# Shaping an antibody against an acyl carrier protein

The target is an acyl carrier protein from Burkholderiales, or possibly one domain of it: MDNHDKLRHAFTEVMKLDAARVTDALAYGEAPEWDSLAHMALVAELENAFGLMLDTEDIIAMSSVAEIRRILGRLGVQF

The starting binder is an antibody Fv, with a heavy and a light chain: VH: EVQLLQSGAELVRPGALVKLSCKASGFTYTDNSFHWVKQRPEQGLEWFGWIFLGGGMKIYDPKFQGKASITADTSSNTAYLQLSSLTSEDTAVYYCAGKQRDEGPEEYWGQGTSVTVSS VL: DVLMTQTPLSLPVSLGDQASISCRSSQSFTQRRNRLRREWYLQKPGQSPKLLIYKVSYRASGVPDRFSGSGSGTDFTLKISRVEAEDLGVYYCFQILQLPATFGGGTKLEIK

Computed backbone of the complex, before any changes:
Amino acid sequence: MDNHDKLRHAFTEVMKLDAARVTDALAYGEAPEWDSLAHMALVAELENAFGLMLDTEDIIAMSSVAEIRRILGRLGVQF
Amino acid sequence: EVQLLQSGAELVRPGALVKLSCKASGFTYTDNSFHWVKQRPEQGLEWFGWIFLGGGMKIYDPKFQGKASITADTSSNTAYLQLSSLTSEDTAVYYCAGKQRDEGPEEYWGQGTSVTVSS
Amino acid sequence: DVLMTQTPLSLPVSLGDQASISCRSSQSFTQRRNRLRREWYLQKPGQSPKLLIYKVSYRASGVPDRFSGSGSGTDFTLKISRVEAEDLGVYYCFQILQLPATFGGGTKLEIK
Repeated sequence: MDNHDKLRHAFTEVMKLDAARVTDALAYGEAPEWDSLAHMALVAELENAFGLMLDTEDIIAMSSVAEIRRILGRLGVQF
Repeated sequence: EVQLLQSGAELVRPGALVKLSCKASGFTYTDNSFHWVKQRPEQGLEWFGWIFLGGGMKIYDPKFQGKASITADTSSNTAYLQLSSLTSEDTAVYYCAGKQRDEGPEEYWGQGTSVTVSS
Repeated sequence: DVLMTQTPLSLPVSLGDQASISCRSSQSFTQRRNRLRREWYLQKPGQSPKLLIYKVSYRASGVPDRFSGSGSGTDFTLKISRVEAEDLGVYYCFQILQLPATFGGGTKLEIK
């Protein structure tokens, strides 16, 4: 499973979204499925999938799929 | 001068709803983050929420989910705290705290807002 | 939740004494090297909390060098080498490496 698929799968597992909805434009607060509780479950799933321990400052900044991709990229995840 | 300015004291009845504010004054940027901290009379500090104005992300202590609602207005660099279904357990001073984006370790605390719930 | 246990709850001192306050977390936060976010705060009577120490051992702006922080793993310590009257109040340790963020229960530094 490539890293794009891992990222998409974390969203679909946590939020029960169709994979097609997981686009760079998908954002916290604009998707009702993506609330505060779902966000923390998503973080746990991302940490597990990529073998990372995310800092709380990065966690709070993960406000869209695009931002998550950028933050994970800075941490060494290739997309 | 860089500071966090909180709204004035509230005296309310049980079951009421209040909305408190915390305005960042003198900050260079508007996408700051703020924490909300509760302190009941003669007791310790209790963190319960965090909001990032840059993306609107908010994180609650689960114990406060439903009691507290944190919002923000980025155009005025102001965070809001709404407390609902007030009881005597909500009588406390409520602090906001945050730091200016891209500043070193400097952290600012508001003066606190006293909320008193009495029948 | 990460439990932050402070000892002692009350610390009576004479001015000029050395004071030491301990904080133990129920979990270790050493996964990222020196990016630990262990803070110490002082709340003087009638005032808002004020940051003293951040990232375990760094003094905040304007904090005198008689304050020092140390620790690793689960055990963290704040020391005051020579207590002055302005140091009296309640000290709190704090973590925000695992959400929800948590404070210790507080240590009251007071004149005996």

The site is mostly helical. It includes target Ser36, Leu37, His39 and Met40 in one stretch and Thr56, Glu57, Ile59, Ile60 and Ala61 in another, with Tyr28, Met53 to Asp55 and Ser63 on adjoining loops.

Every structure here is predicted, and every outcome is inferred from those predictions, with nothing measured. Binder residues are marked heavy or light and numbered sequentially along each chain, not by an antibody scheme. Each variant is built on the best design so far, called the current lead.

## Heavy CDR2 and light CDR3

What does heavy G55S do, given that the glycine only grazes target Ser63? The variant scores level with the starting design, which remains the current lead. Serine makes the same faint contact, so this edge of the site seems to tolerate a small side chain.

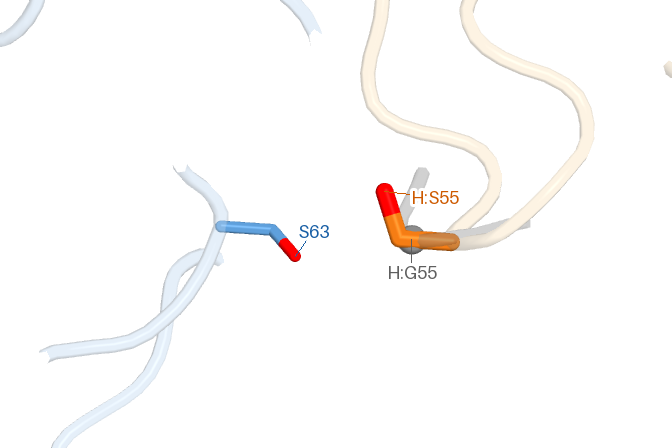
Heavy G55S beside target Ser63, with the old side chain gray, the new one orange and target residues blue. In every panel, a dashed line is a polar contact in that particular model; the text follows the consensus of the predictions, so the two can differ.

How do heavy F52K, heavy K58R and light L99M fare together? Heavy Phe52 rests on target Ile60 and Ala61, the backbone of heavy Lys58 hydrogen-bonds to target Tyr28, and light Leu99 lies against target Met40 and Thr56. The variant scores below the current lead, and no reliable pose emerges. Putting a charged lysine on a nonpolar patch may be costly, but the mutations cannot be separated.

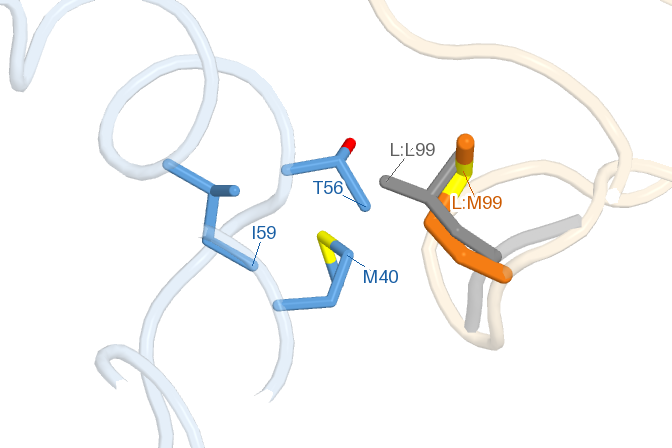
Light L99M, laid onto the earlier pose, near target Met40, Thr56 and Ile59.

What follows from heavy M57A, heavy K58M and light R35V? Heavy Met57 packs against target Tyr28, His39, Ile60 and Ser63, heavy Lys58 has its backbone bond, and light Arg35 has no lasting contact. This combination underperforms in silico, and its placement is uncertain. Alanine probably leaves much of the methionine's pocket empty.

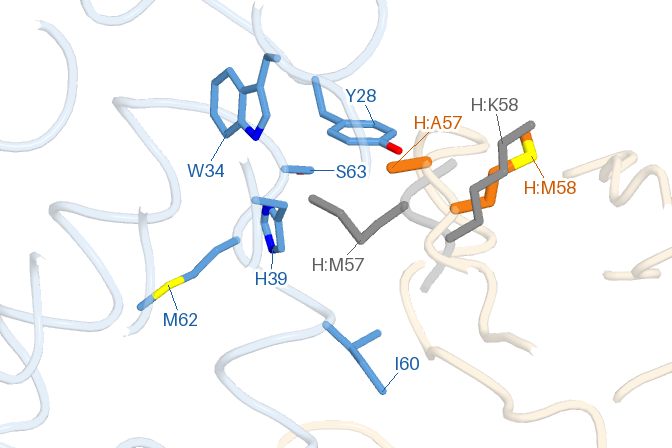
Heavy M57A and K58M near target Tyr28, His39, Ile60 and Ser63.

What about light L99V alone, shortening the side chain that meets target Met40 and Thr56? It scores above the current lead and takes its place. The binder shifts, and valine now touches target Leu37 and Met40. The smaller branch may suit this new seating, which need not make it preferable in every pose.

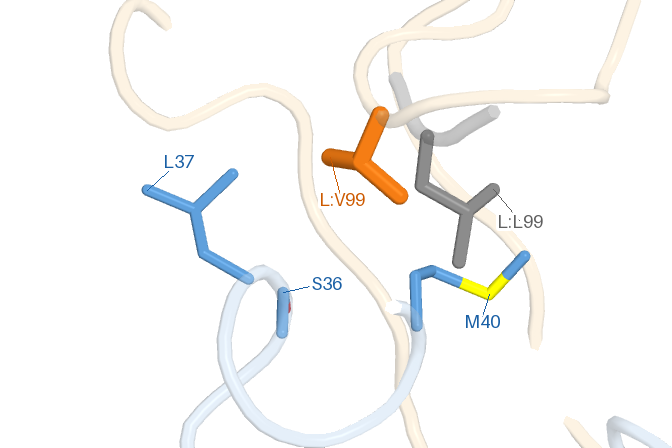
Light L99V near target Ser36, Leu37 and Met40, with the old binder laid onto the new pose.

## The heavy loops around target Ile60

How does the design respond to heavy S33T, F52I and I59R? Heavy Ser33 brushes target Ile60, heavy Phe52 covers target Ile60 and Ala61, and heavy Ile59 now sits against target Ser36, His39 and Ile60. The variant scores far below the current lead, without a dependable pose. Arginine plausibly brings too much length and charge to a packed position, though either other mutation could contribute.

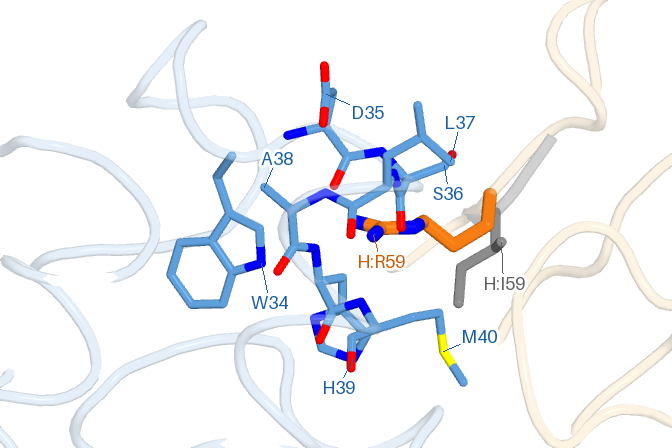
Heavy I59R, laid onto the earlier pose, near target Ser36, His39 and Met40.

Heavy Arg101, in CDR3, only skims target Glu57 and Ala61, so what does R101N do? It underperforms by a wide margin in silico, and the complex becomes uncertain. Such faint contacts do not explain the drop. The arginine may support its loop or offer longer-range attraction to this acidic target.

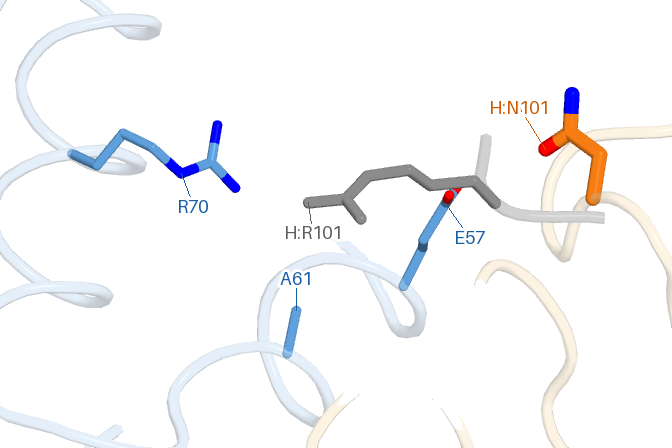
Heavy R101N near target Glu57, Ala61 and Arg70.

What comes of combining heavy S33T, heavy M57L and light V99L? Heavy Ser33 grazes target Ile60, heavy Met57 fills the pocket by target Tyr28 and His39, and light Val99 touches target Leu37 and Met40. The result scores far below the current lead and has no trustworthy pose. Heavy S33T has now appeared in two steep drops, which makes it a suspect without isolating it.

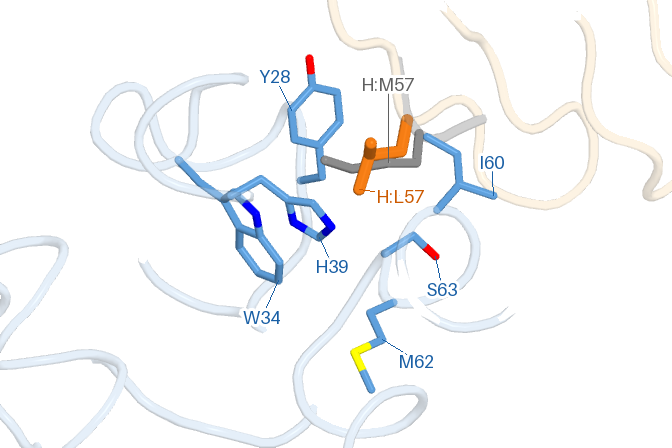
Heavy M57L near target Tyr28, His39, Ile60 and Ser63.

What if heavy R101G removes the side chain that skims target Glu57 and Ala61? The variant falls far below the current lead, again with no settled pose. Neither a polar amide nor a flexible glycine replaces arginine, suggesting that its charge or reach matters.

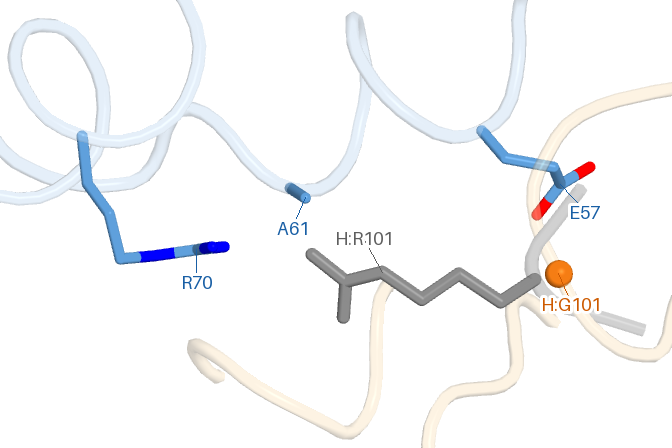
Heavy R101G, laid onto the earlier pose, near target Glu57, Ala61 and Arg70.

Where do heavy F52N, M57L and K58A take the design? They alter the ring on target Ile60 and Ala61, the methionine in the pocket, and the lysine whose backbone bonds to target Tyr28. This variant outperforms the current lead in silico, and all three mutations carry forward.

Heavy Asn52 and Leu57 keep their predecessors' contacts, while heavy Ala58 only brushes target Tyr28 and Ser36. Light Arg37 gives up a salt bridge to target Glu47 and a bond to the target Leu54 backbone, pairing with target Glu57 instead. Light Val99 leaves target Leu37. More compact side chains may let heavy CDR2 settle better, but no single mutation earns the credit. Heavy M57L, seen earlier in a steep drop, is evidently acceptable in this company.

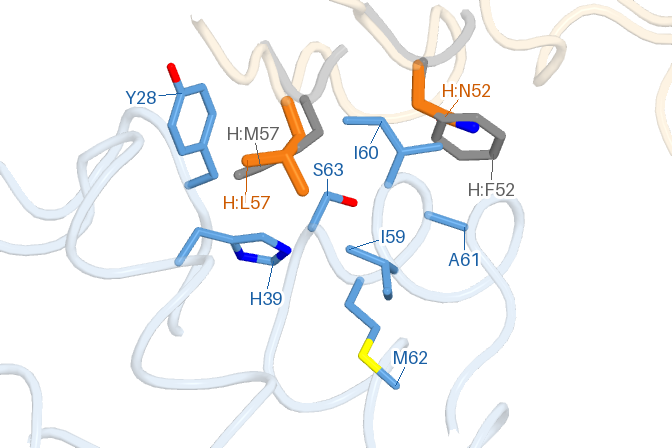
Heavy M57L and F52N near target Tyr28, His39, Ile60 and Ala61.

What is the effect of heavy G55I, G56W and L57V? The glycines lightly touch target Ser63 and Tyr28 respectively, and the leucine occupies the pocket. The variant scores far below the current lead, with no convincing placement. Bulky residues may strain the glycine-rich turn, and valine may be too short for the pocket.

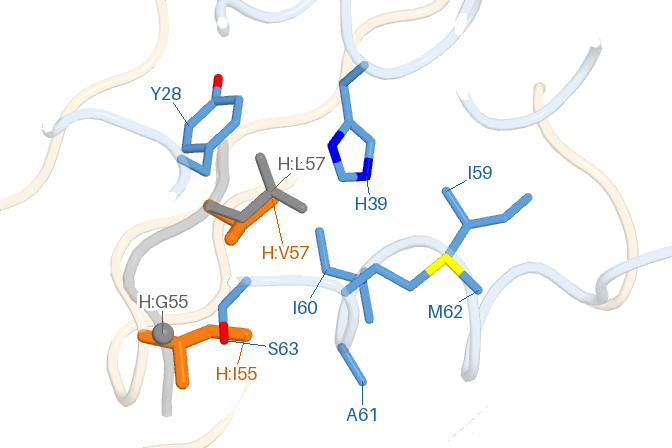
Heavy L57V and G55I near target Tyr28, His39, Ile60 and Ser63.

## The light loops and target Met53 to Glu57

How do heavy W50L, light L36G and light R37S perform? Heavy Trp50 lies on target Ile60 and light Leu36 on target Met53, while light Arg37 packs and hydrogen-bonds with target Thr56 and forms a salt bridge with target Glu57. In silico, the variant underperforms badly.

Heavy Leu50 still reaches target Ile60, but both light positions lose their hold. Heavy Ser33, Asn52 and Leu57 also shed contacts with target Glu57, Ala61 and Ser63 respectively. A new backbone bond from light Ile96 to target Thr56 apparently cannot offset the lost packing and charge pairing.

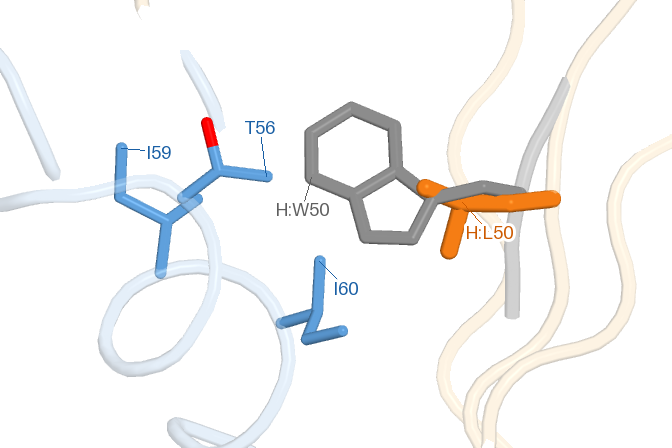
Heavy W50L near target Thr56, Ile59 and Ile60.

What happens with heavy N52D, heavy K99R and light T30N? Heavy Asn52 rests on target Ile60 and Ala61, heavy Lys99 grazes target Glu57, and light Thr30 makes no regular contact. The variant scores below the current lead. Light Asn30 gains target Met53, but heavy Asp52 keeps only target Ile60 and heavy Arg99 has no consistent partner. A carboxylate may be unwelcome on a nonpolar patch so near target Glu57.

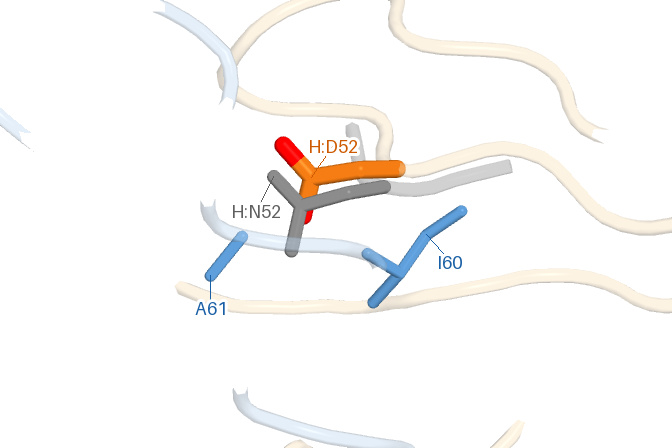
Heavy N52D beside target Ile60 and Ala61.

Does light L97V matter, when the leucine has no stable contact with the target? It scores about even with the current lead and is not kept. Valine also stays clear of the target. Light Arg32 and Arg37 lose packing on target Met53 and Thr56 respectively, at little apparent cost.

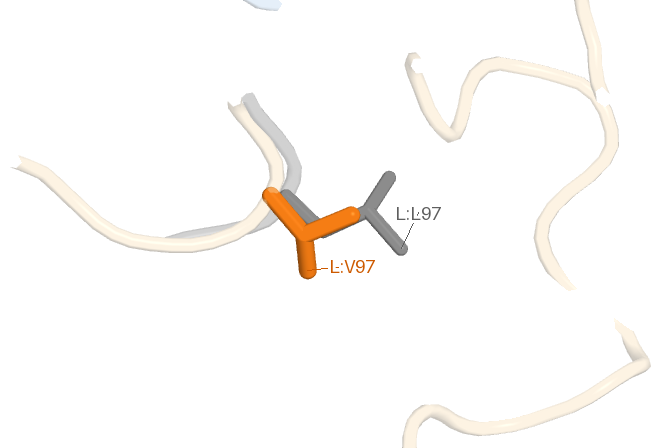
Light L97V, with no target residue close enough to be drawn.

## The surface between target His39 and Thr56

What do heavy L57Y, heavy I59F and light I96K produce? Heavy Leu57 fills its pocket, heavy Ile59 meets target Ser36, His39 and Ile60, and light Ile96 just reaches target Thr56. The variant scores far below the current lead and cannot be placed reliably. Two aromatic rings may overcrowd a surface that accommodates aliphatic chains, and the added lysine could also contribute.

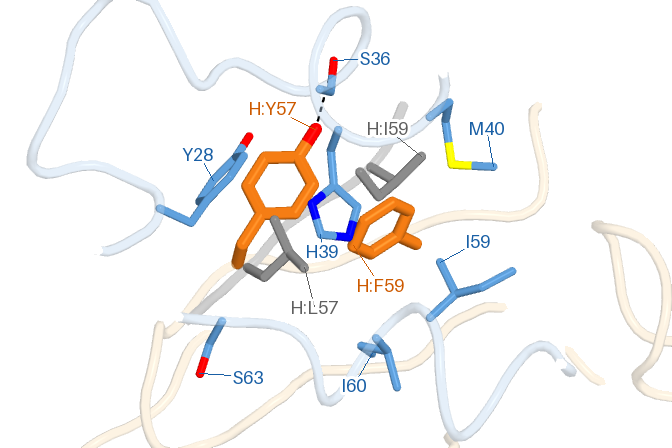
Heavy L57Y and I59F near target Tyr28, Ser36, His39 and Ile60.

And heavy L57F, heavy A58T and light I96V? Beside the pocket leucine, heavy Ala58 brushes target Tyr28 and Ser36, while light Ile96 skims target Thr56. This set underperforms sharply in silico.

Heavy Phe57 touches the same residues as leucine, heavy Thr58 restores the backbone bond to target Tyr28, and light Val96 grazes target Met40 and Thr56. Light Arg37 gains target Glu47. However, heavy Ser33 loses target Glu57, heavy Asn52 loses target Ala61, and light Arg33 loses target Met53. The ring may fit only by displacing its neighbors.

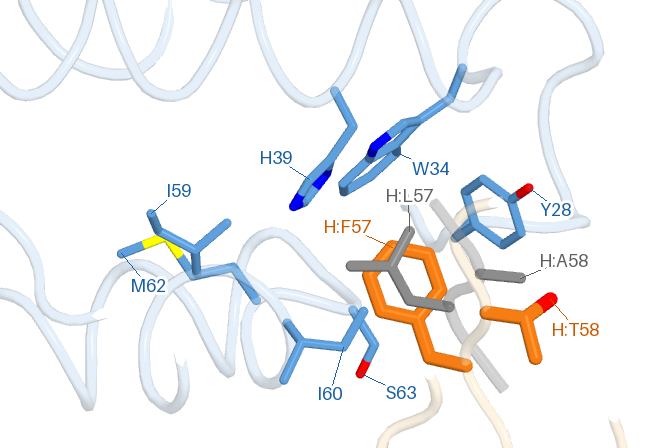
Heavy L57F and A58T near target Tyr28, His39, Ile60 and Ser63.

What do heavy G55S, light L97V and light V99L do together? Heavy Gly55 grazes target Ser63, light Leu97 has no lasting contact, and light Val99 rests on target Met40. The variant scores above the current lead and replaces it.

The pose moves. Light Leu99 packs on target Thr56 and Ile59, light Val97 brushes target Thr56, and heavy Ser55 brushes target Tyr28 and Ser63. Heavy Asn52 trades target Ala61 for a hydrogen bond to the target Ile60 backbone, and heavy Tyr60 reaches target Ser36. Against this, heavy Ser33 loses target Glu57, heavy Leu57 loses target Ser63, and heavy Glu103 approaches the like charge of target Glu57. Two of these mutations were neutral alone, and the third reverses an earlier gain, so the benefit probably depends on the combination and its new pose.

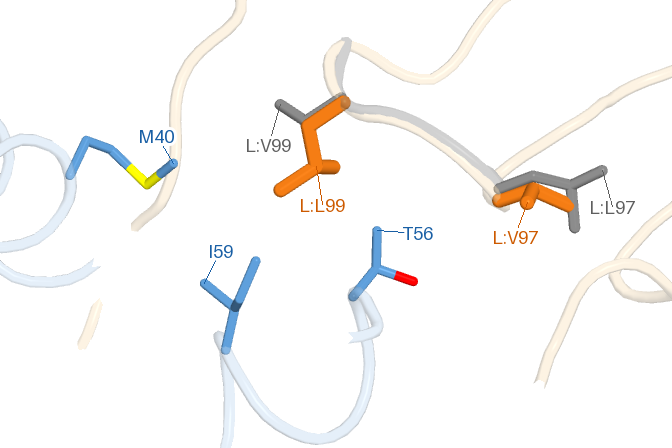
Light V99L and L97V near target Met40, Thr56 and Ile59, with the old binder laid onto the new pose.

How does the design fare with heavy N52S, light R32Q and light R37E? Heavy Asn52 packs on target Ile60 and bonds to its backbone. Light Arg32 lies on target Met53 and bonds to the target Leu54 backbone, and light Arg37 pairs with target Glu57. The variant scores below the current lead.

Heavy Ser52 scarcely reaches target Ile60, light Gln32 keeps only target Met53, and light Glu37 merely grazes target Thr56. Smaller rearrangements follow around target Ser36, His39 and Ile59. The lost hydrogen bonds and the reversed charge facing target Glu57 are the likely costs.

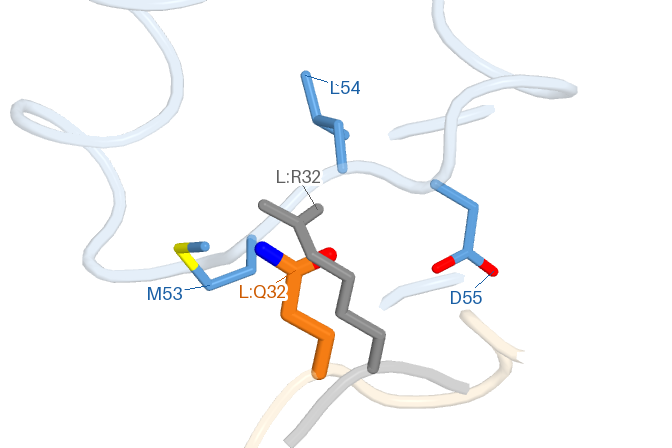
Light R32Q near target Met53, Leu54 and Asp55.

## The whole interface

The best design overall is the one made by heavy G55S, light L97V and light V99L: VH: EVQLLQSGAELVRPGALVKLSCKASGFTYTDNSFHWVKQRPEQGLEWFGWINLGSGLAIYDPKFQGKASITADTSSNTAYLQLSSLTSEDTAVYYCAGKQRDEGPEEYWGQGTSVTVSS VL: DVLMTQTPLSLPVSLGDQASISCRSSQSFTQRRNRLRREWYLQKPGQSPKLLIYKVSYRASGVPDRFSGSGSGTDFTLKISRVEAEDLGVYYCFQIVQLPATFGGGTKLEIK

It differs from the start by heavy F52N, G55S, M57L and K58A and light L97V, with light position 99 back at leucine. It scores far above the starting design, although its predicted interface is only moderately confident.

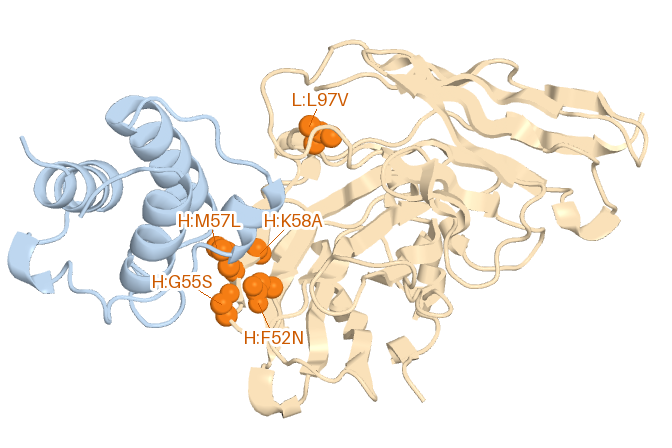
The final complex, with the target pale blue, the binder pale orange and side chains that differ from the start as orange spheres.

The predictions favor a nonpolar center around target Ile60. Heavy Trp50 covers target Thr56 and Ile60, heavy Leu57 fits against target Tyr28, His39 and Ile60, and heavy Ile59 meets target Met40, Ile59 and Ile60. Neutral heavy Asn52 adds a backbone hydrogen bond, and small heavy Ala58 bonds through its own backbone to target Ser36. Light Ile96 and Leu99 enclose target Thr56, with the choice of leucine or valine at light 99 apparently depending on the pose.

At the acidic edge, the predictions favor positive charges and hydrogen-bond donors. Light Arg33 pairs with target Asp55, light Arg37 pairs with target Glu57, light Asn34 bonds to both, and light Arg32 holds target Met53 and Leu54. Heavy Arg101 is worth keeping despite its faint contacts, since each single replacement scores far lower.

The predictions disfavor variants with charge at heavy 52 or 59, aromatic or undersized side chains at heavy 57, bulk at heavy 55 and 56, or loss of light Arg37. These cautions come from combined mutations, so they are less certain than the case for heavy Arg101.